# Fitting a nanobody to a bacterial thioredoxin

This site poses a mixed chemical problem. Acidic side chains, exposed hydrophobic groups and stretches of open backbone lie close together, and a binder has to cover the greasy surfaces while giving the polar groups partners to replace water. The target is thiol reductase thioredoxin from Pseudomonadota, and the binder is a nanobody. All structures and binding effects here are computed, so experiments might show something different.

Target sequence: MTMPDSVIPERSELDDSQGPTVVEFGTPWCGYCKAAQPLIDEVIGQASGVWHVRVEDGKGKRLGRSYQVRLWPTLIFLKDGQEQARCVRPESRQALETALERILHNDS

Starting nanobody: QVQLQESGGGLVQAGGSLRLSCTTSGFSVSLAQLSWFRQAPGEEREFVGRIGPRAGSPRYADSVKGRFTISRDNAKNTFYLQMNSLKTEDTAVYYCAALPQYDWEYYWGQGTQVTVSS

Modelled complex:
């Protein structure tokens, strides 16, 4: 079996990344993912300097398992590679904004 | 619609340098994951390198590390592969690829030939 190289980040790439990153796990056809997408795009898209990367998850996909993702969509909020918050099936603007503040906040 | 187009390939002597460009439309390179791959005849497509929207997470294949650098120009919506100290084994078709923000699918260019002669 040929294992093609992937454009999707490896876990170590995310662990080594600097600054605020949002990793969104799901699929383009998942009902919950489609329902949450306008809210996610609005809230995360207005935050300058945030790297928002979508990752297809599913059977055999290791990146989502490394974050123990079980439901879609799940958003992992990273600051300098470290998870500060997560949202599972977000339904409110406030939930996303609260999580986003955790990675935009300087706490040194 | 998303489009990527490579340019800058050609024939170059071993030890030389070449810069490939990937001109894009339909998304912003400043918000995308950007990659280069290559494929030699009869071989599988090989990862060359990848950068995200931020410094701090570049990745390069061991075979090109220290010789190749990916960069971007957000104003031109273009990203680059600078190839230095070229070797004959770098001969391949080079492809640019991107994962735009808000997309689930990767988009690929059509490829540009790089031939390194001794």
């Amino acid at each position: 079996m040929t294992m093609p190289d992937s454009v999707i980040p490896e876990r170590s790439e995310l662990d080594d990344s600097q600054g605020p990153t949002v990793v969104e796990f799901g699929t383009p056809w998942c009902g919950y993912c489609k329902a949450a997408q306008p809210l996610i795009d609005e809230v995360i898209g207005q935050a300058s300097g945030v790297w928002h990367v979508r990752v297809e998850d599913g059977k055999g996909k290791r990146l989502g398992r490394s974050y123990q993702v079980r439901l879609w969509p799940t958003l992992i909020f990273l600051k300098d590679g470290q998870e500060q918050a997560r949202c599972v099936r977000p339904e409110s603007r406030q939930a996303l904004e609260t999580a986003l503040e955790r990675i935009l906040h300087n706490d040194s | 619609q998303v489009q990527l187009q490579e340019s800058g390939g050609g024939l170059v002597q071993a030890g030389g340098s070449l810069r490939l460009s990937c001109t894009t439309s339909g998304f912003s390179v400043s918000l995308a994951q950007l990659s280069w791959f290559r494929q030699a005849p009869g071989e599988e497509r090989e990862f060359v390198g990848r950068i995200g929207p931020r410094a701090g997470s570049p990745r390069y294949a061991d075979s090109v590390k220290g010789r190749f650098t990916i960069s971007r120009d957000n104003a031109k919506n273009t990203f680059y592969l600078q190839m230095n100290s070229l070797k004959t084994e770098d001969t391949a078709v080079y492809y640019c690829a991107a994962l735009p923000q808000y997309d689930w699918e990767y988009y690929w260019g059509q490829g540009t030939q790089v031939t390194v002669s001794s």

Numbering is sequential along each chain and follows no antibody scheme. Each step edits the running best nanobody, initially the starting design, in its binding loops: CDR1, CDR2 and CDR3.

## Step 1: tryptophan 104 to tyrosine

Trp104 in CDR3 lies against two target segments, Gly26 to Pro28 and Arg54 to Glu56. With tyrosine here, the model reports impaired binding, and the starting design stays.

The variant cannot be placed reliably on the target, so contacts offer no explanation. Perhaps a single ring covers too little of this surface.

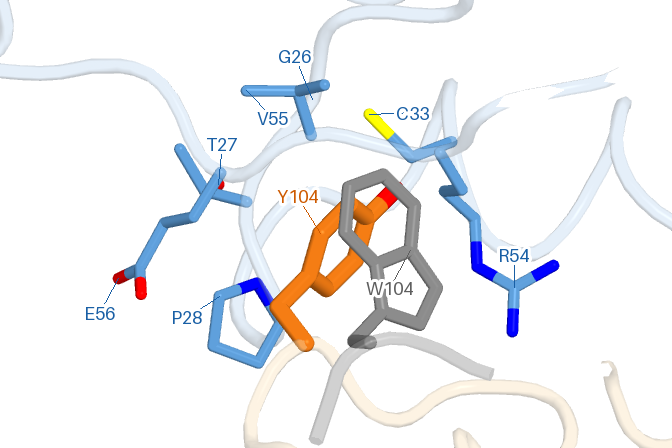
Tryptophan 104 (gray) to tyrosine (orange), with target residues in blue, including Pro28, Arg54 and Glu56. Only one of the repeated predictions is pictured each time, with dashes for its possible hydrogen bonds; the discussion ignores those that don't recur across predictions.

## Step 2: tyrosine 102 to glycine

Tyr102 in CDR3 touches target Gly45 and His52, and its backbone hydrogen-bonds to target Arg54. The predicted outcome for glycine is a large gain of affinity, making this the running best.

Gly102 keeps that bond and adds a backbone-to-backbone bond with target His52. Binder Gln101 also gains contacts with target Trp51 and the His52 backbone. The bulky ring probably holds the two main chains apart.

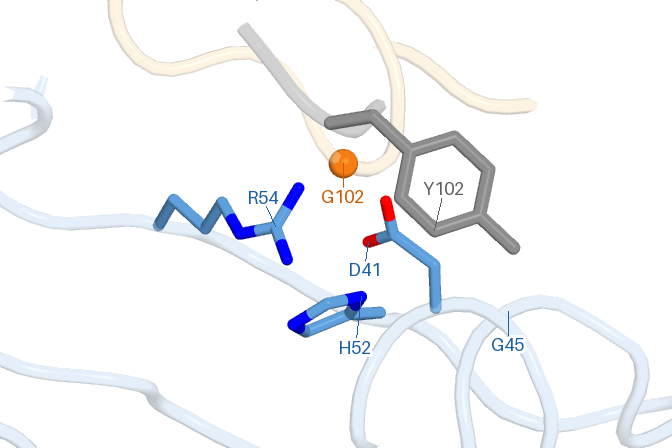
Tyrosine 102 to glycine, beside target Gly45, His52 and Arg54.

## Step 3: glycine 56 to proline

Gly56 in CDR2 only grazes target Asp16. Proline appears to improve predicted binding and is carried forward.

Its ring rests against target Asp16, and a backbone bond with target Gln18 passes from binder Ala55 to binder Arg54. Replacing glycine may both add contact surface and limit the loop's flexibility.

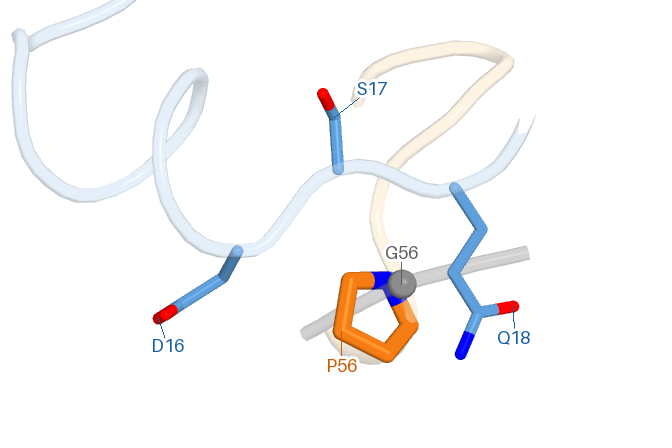
Glycine 56 to proline, beside target Asp16, Ser17 and Gln18.

## Step 4: tryptophan 104 to serine

Binder Trp104 still spans its two target segments and now reaches target Glu24 too. For serine, the model reports greatly impaired binding, so tryptophan stays.

Ser104 merely brushes target Met3 and Arg54. A small polar group presumably cannot replace the broad face of the indole ring.

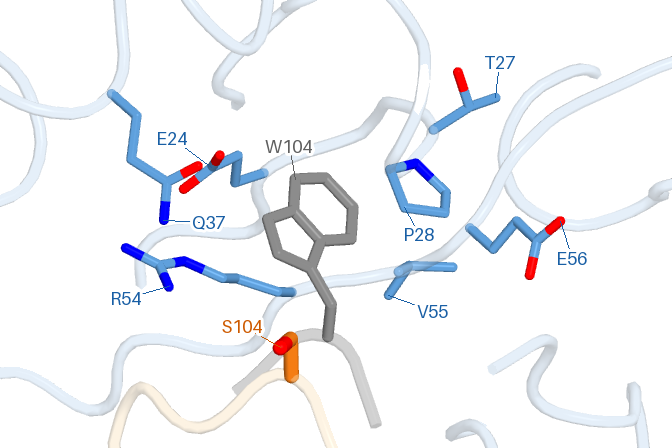
Tryptophan 104 to serine, near target Glu24, Pro28 and Arg54.

## Step 5: arginine 54 to phenylalanine

The binder's own Arg54, in CDR2, touches target Gln18 and Trp51 and hydrogen-bonds to the target backbone at Gln18, Pro20 and Gly49. Phenylalanine brings a predicted gain of affinity and joins the running best.

Of those bonds, Phe54 keeps only the one to Gln18, but it lies along target Ser17 to Pro20 and against Trp51. Burying an aromatic ring here seems to outweigh the lost bonds.

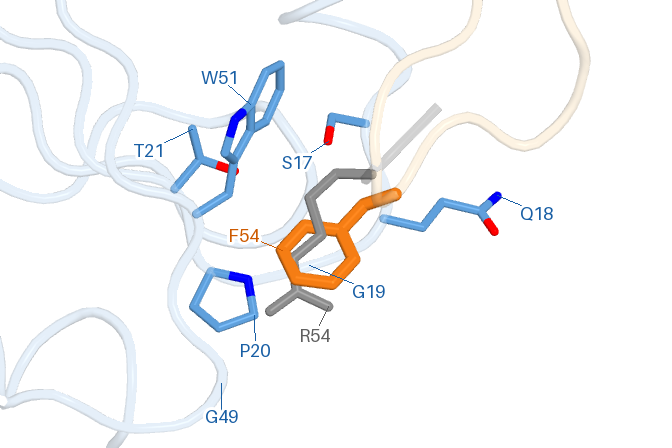
Arginine 54 to phenylalanine, near target Gln18, Pro20 and Trp51.

## Step 6: leucine 31 to lysine, tryptophan 104 to phenylalanine, tyrosine 106 to proline

Leu31 in CDR1 touches target Trp51, while in CDR3 Trp104 covers its usual patch and Tyr106 meets target Val7. Together, the edits appear to impair modelled binding severely, and none is kept.

Lys31 finds no lasting partner, Phe104 misses target Glu24 and Pro28, and Pro106 still meets Val7. Losing the indole is a plausible cause, given the earlier steps, but the three effects cannot be separated.

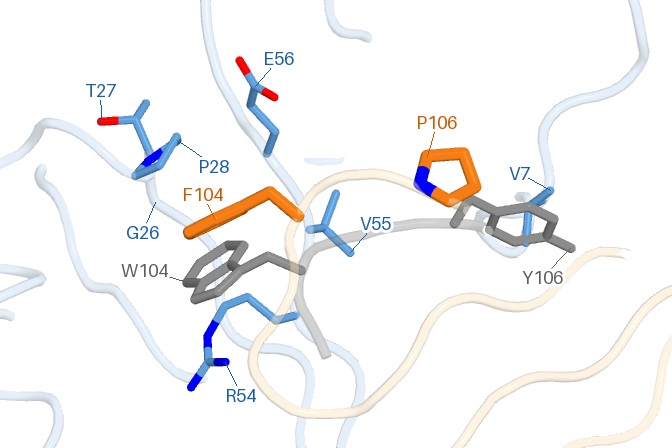
Tryptophan 104 to phenylalanine and tyrosine 106 to proline, near target Val7, Pro28 and Arg54.

## Step 7: glycine 52 to asparagine, glycine 102 to alanine, aspartate 103 to serine

Gly52 in CDR2 has no regular target partner. In CDR3, Gly102 bonds through its backbone to target His52 and Arg54, and Asp103 skims that arginine. The model reports improved binding, and all three edits are carried forward.

Asn52 hydrogen-bonds to target Glu13 and touches Trp51. Ala102 keeps the backbone bonds and adds packing against target His52, while Ser103 remains peripheral. Either new set of contacts could offset the loss of a salt bridge between binder Arg50 and target Glu10, so no single edit earns the credit.

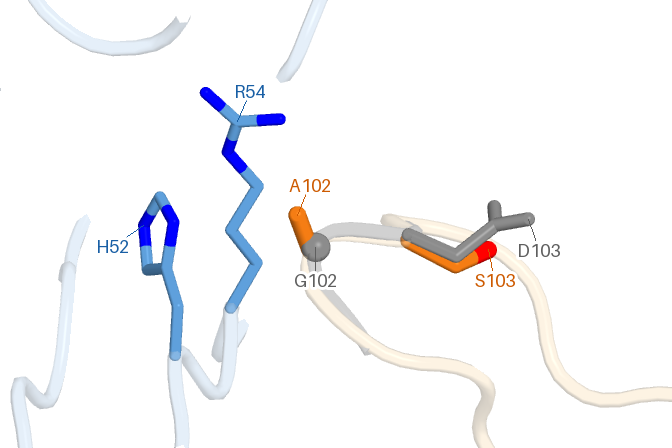
Glycine 102 to alanine and aspartate 103 to serine, beside target His52 and Arg54.

## Step 8: tyrosine 106 to phenylalanine

Binder Tyr106 rests on target Val7 and Ile8. Phenylalanine gives essentially no change in predicted affinity, so the running best stands.

Phe106 keeps only the Val7 contact, suggesting that neither the hydroxyl nor the reach to Ile8 matters much.

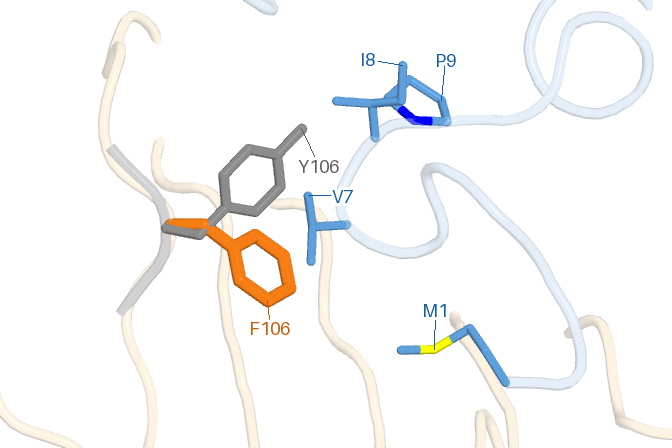
Tyrosine 106 to phenylalanine, near target Val7, Ile8 and Pro9.

## Step 9: proline 56 to glutamine

Binder Pro56 now touches target Asp16 and Gln18. Glutamine appears to have little effect on computed binding, and proline stays.

Gln56 contacts only Gln18. The earlier advantage over glycine therefore seems not to require proline's ring.

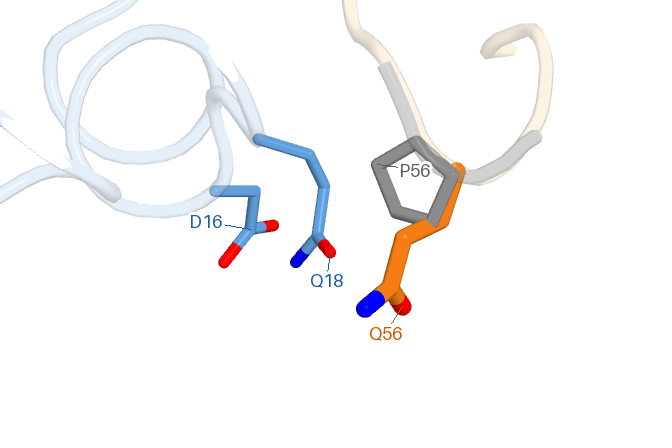
Proline 56 to glutamine, beside target Asp16 and Gln18.

## Step 10: tyrosine 106 to alanine

This edit removes the CDR3 ring that covers target Val7 and Ile8. The model reports roughly unaltered binding, and tyrosine is retained.

Even Ala106 reaches Val7, so any useful contact probably comes from atoms near the binder's backbone.

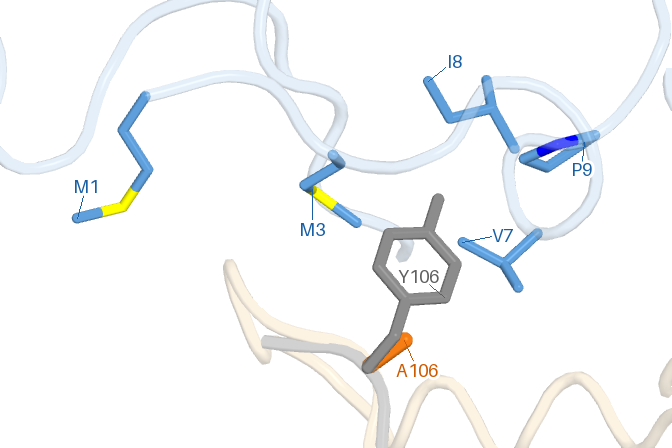
Tyrosine 106 to alanine, near target Met3, Val7 and Ile8.

## Step 11: alanine 102 to valine

Binder Ala102 sits against target His52, with backbone bonds to it and to target Arg54. The predicted outcome for valine is a loss of affinity, so alanine stays.

Val102 preserves these contacts, but neighbouring Gln101 loses its hold on target Trp51 and the His52 backbone, and binder Trp104 loses target Glu56. The branched side chain likely crowds this close approach and shifts the loop.

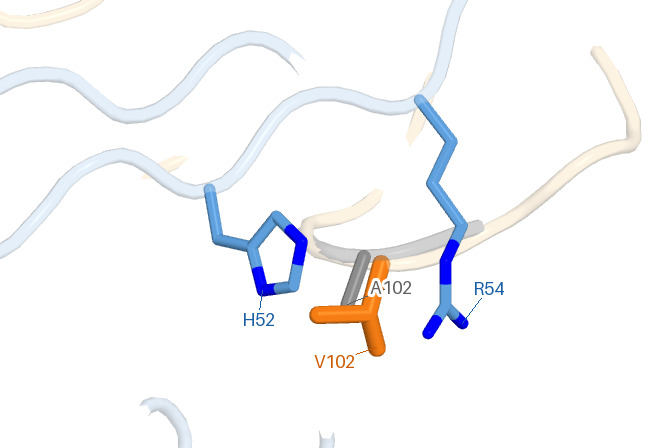
Alanine 102 to valine, beside target His52 and Arg54.

## Step 12: leucine 31 to phenylalanine

Leu31 in CDR1 now lies against target Val50 and Trp51. Phenylalanine appears to leave predicted binding about the same and is not adopted.

Phe31 keeps both contacts and adds target Gly49. Leucine may already cover the useful hydrophobic surface.

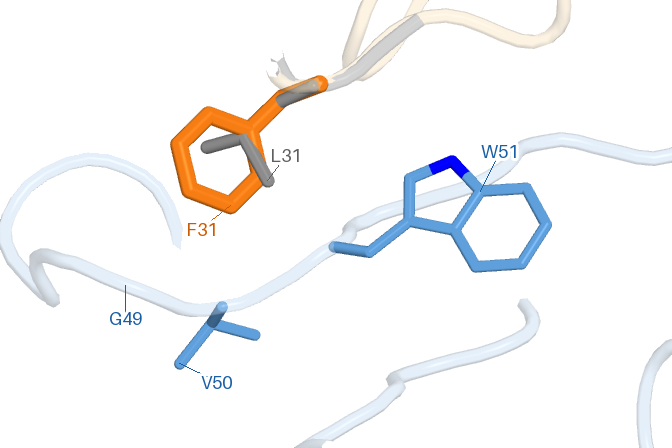
Leucine 31 to phenylalanine, beside target Gly49, Val50 and Trp51.

## Step 13: leucine 31 to valine, asparagine 52 to aspartate, leucine 99 to histidine

Binder Leu31 and Asn52 both touch target Trp51, with the leucine also meeting Val50 and the asparagine bonding to Glu13. Leu99 in CDR3 lightly contacts target Val53 and Arg54. The model reports impaired binding for the combination, which is dropped.

Val31 nearly loses its partners, and Asp52 puts a negative charge beside target Glu13. His99 gains contact with target Met3 and a bond to the target's Arg54 backbone. Repulsion and thinner packing may outweigh those additions, though no edit is tested alone.

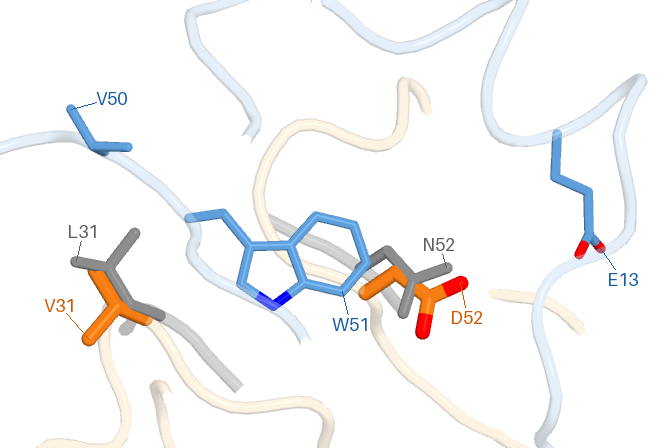
Asparagine 52 to aspartate and leucine 31 to valine, near target Glu13, Val50 and Trp51.

## Step 14: alanine 102 to aspartate

This edit introduces a charge where binder Ala102 meets target His52 and Arg54. The prediction is a loss of affinity, and the running best is unchanged.

Asp102 adds a hydrogen bond to target His52, yet binder Trp104 loses target Glu56 and binder Tyr106 loses target Ile8. Extra bulk, along with the cost of stripping water from a carboxylate, may outweigh the new bond.

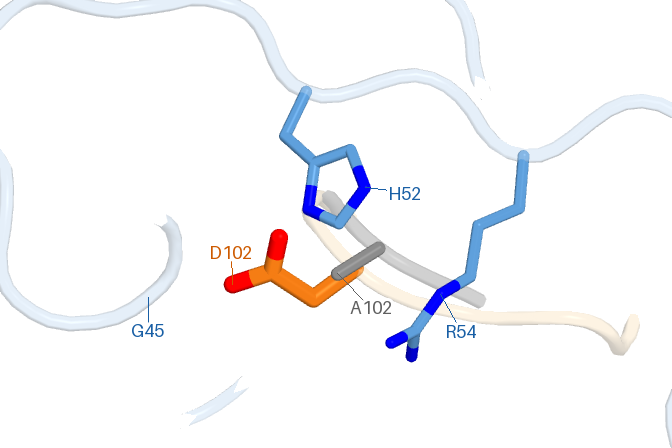
Alanine 102 to aspartate, near target Gly45, His52 and Arg54.

## Step 15: tyrosine 106 to methionine

A flexible chain replaces the binder ring lying on target Val7 and Ile8. Methionine appears to have no real effect on modelled binding, so tyrosine remains.

Met106 keeps the Val7 contact, as phenylalanine and alanine do, which again suggests a tolerant position.

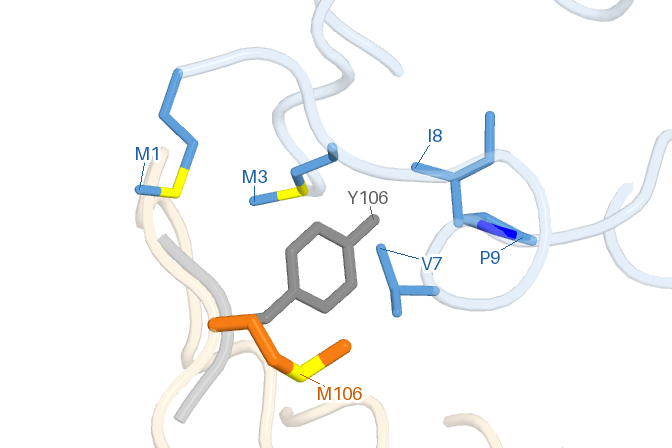
Tyrosine 106 to methionine, near target Met3, Val7 and Ile8.

## Step 16: proline 56 to serine

Pro56 in CDR2 leans on target Asp16 and Gln18. With serine, the model reports practically unaltered binding, and proline is kept.

Ser56 hydrogen-bonds to Asp16 through both backbone and side chain, while binder Arg59 loses its salt bridge to that same residue. The changes may roughly cancel.

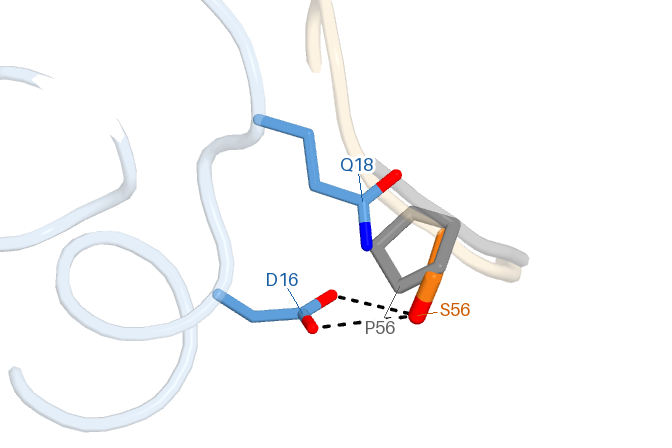
Proline 56 to serine, beside target Asp16 and Gln18.

## The resulting design

The overall best comes from step 7, with a confidently modelled interface and far better predicted binding than the start. Its edited residues are Asn52, Phe54, Pro56, Ala102 and Ser103.

Final nanobody: QVQLQESGGGLVQAGGSLRLSCTTSGFSVSLAQLSWFRQAPGEEREFVGRINPFAPSPRYADSVKGRFTISRDNAKNTFYLQMNSLKTEDTAVYYCAALPQASWEYYWGQGTQVTVSS

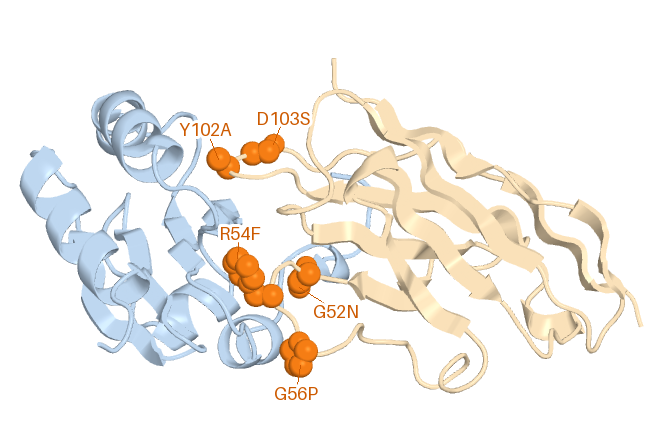
The final complex, with the target pale blue, the binder pale orange and side chains that differ from the start as orange spheres.

## What this target wants from a binder

In CDR3, the predictions favor tryptophan at 104, spanning target Gly26 to Pro28 and Arg54 to Glu56. They also favor alanine or glycine at 102, where the backbone pairs with target His52.

In CDR2, they favor phenylalanine at 54, against target Pro20 and Trp51, and proline, glutamine or serine over glycine at 56. Neutral Asn52 looks suited to target Glu13, though that evidence comes from combined edits. Binder Arg50 and Arg59 form salt bridges with target Glu13 and Asp16, and framework Phe37, Phe47 and Trp108 cover target Ser6 and Val7, but no edit tests these positions.

Binder position 31 accepts leucine or phenylalanine, and 106 accepts tyrosine, phenylalanine, methionine or alanine. The predictions argue against shrinking Trp104, against a bulky, branched or acidic residue at 102 and, less certainly, against a negative charge beside target Glu13.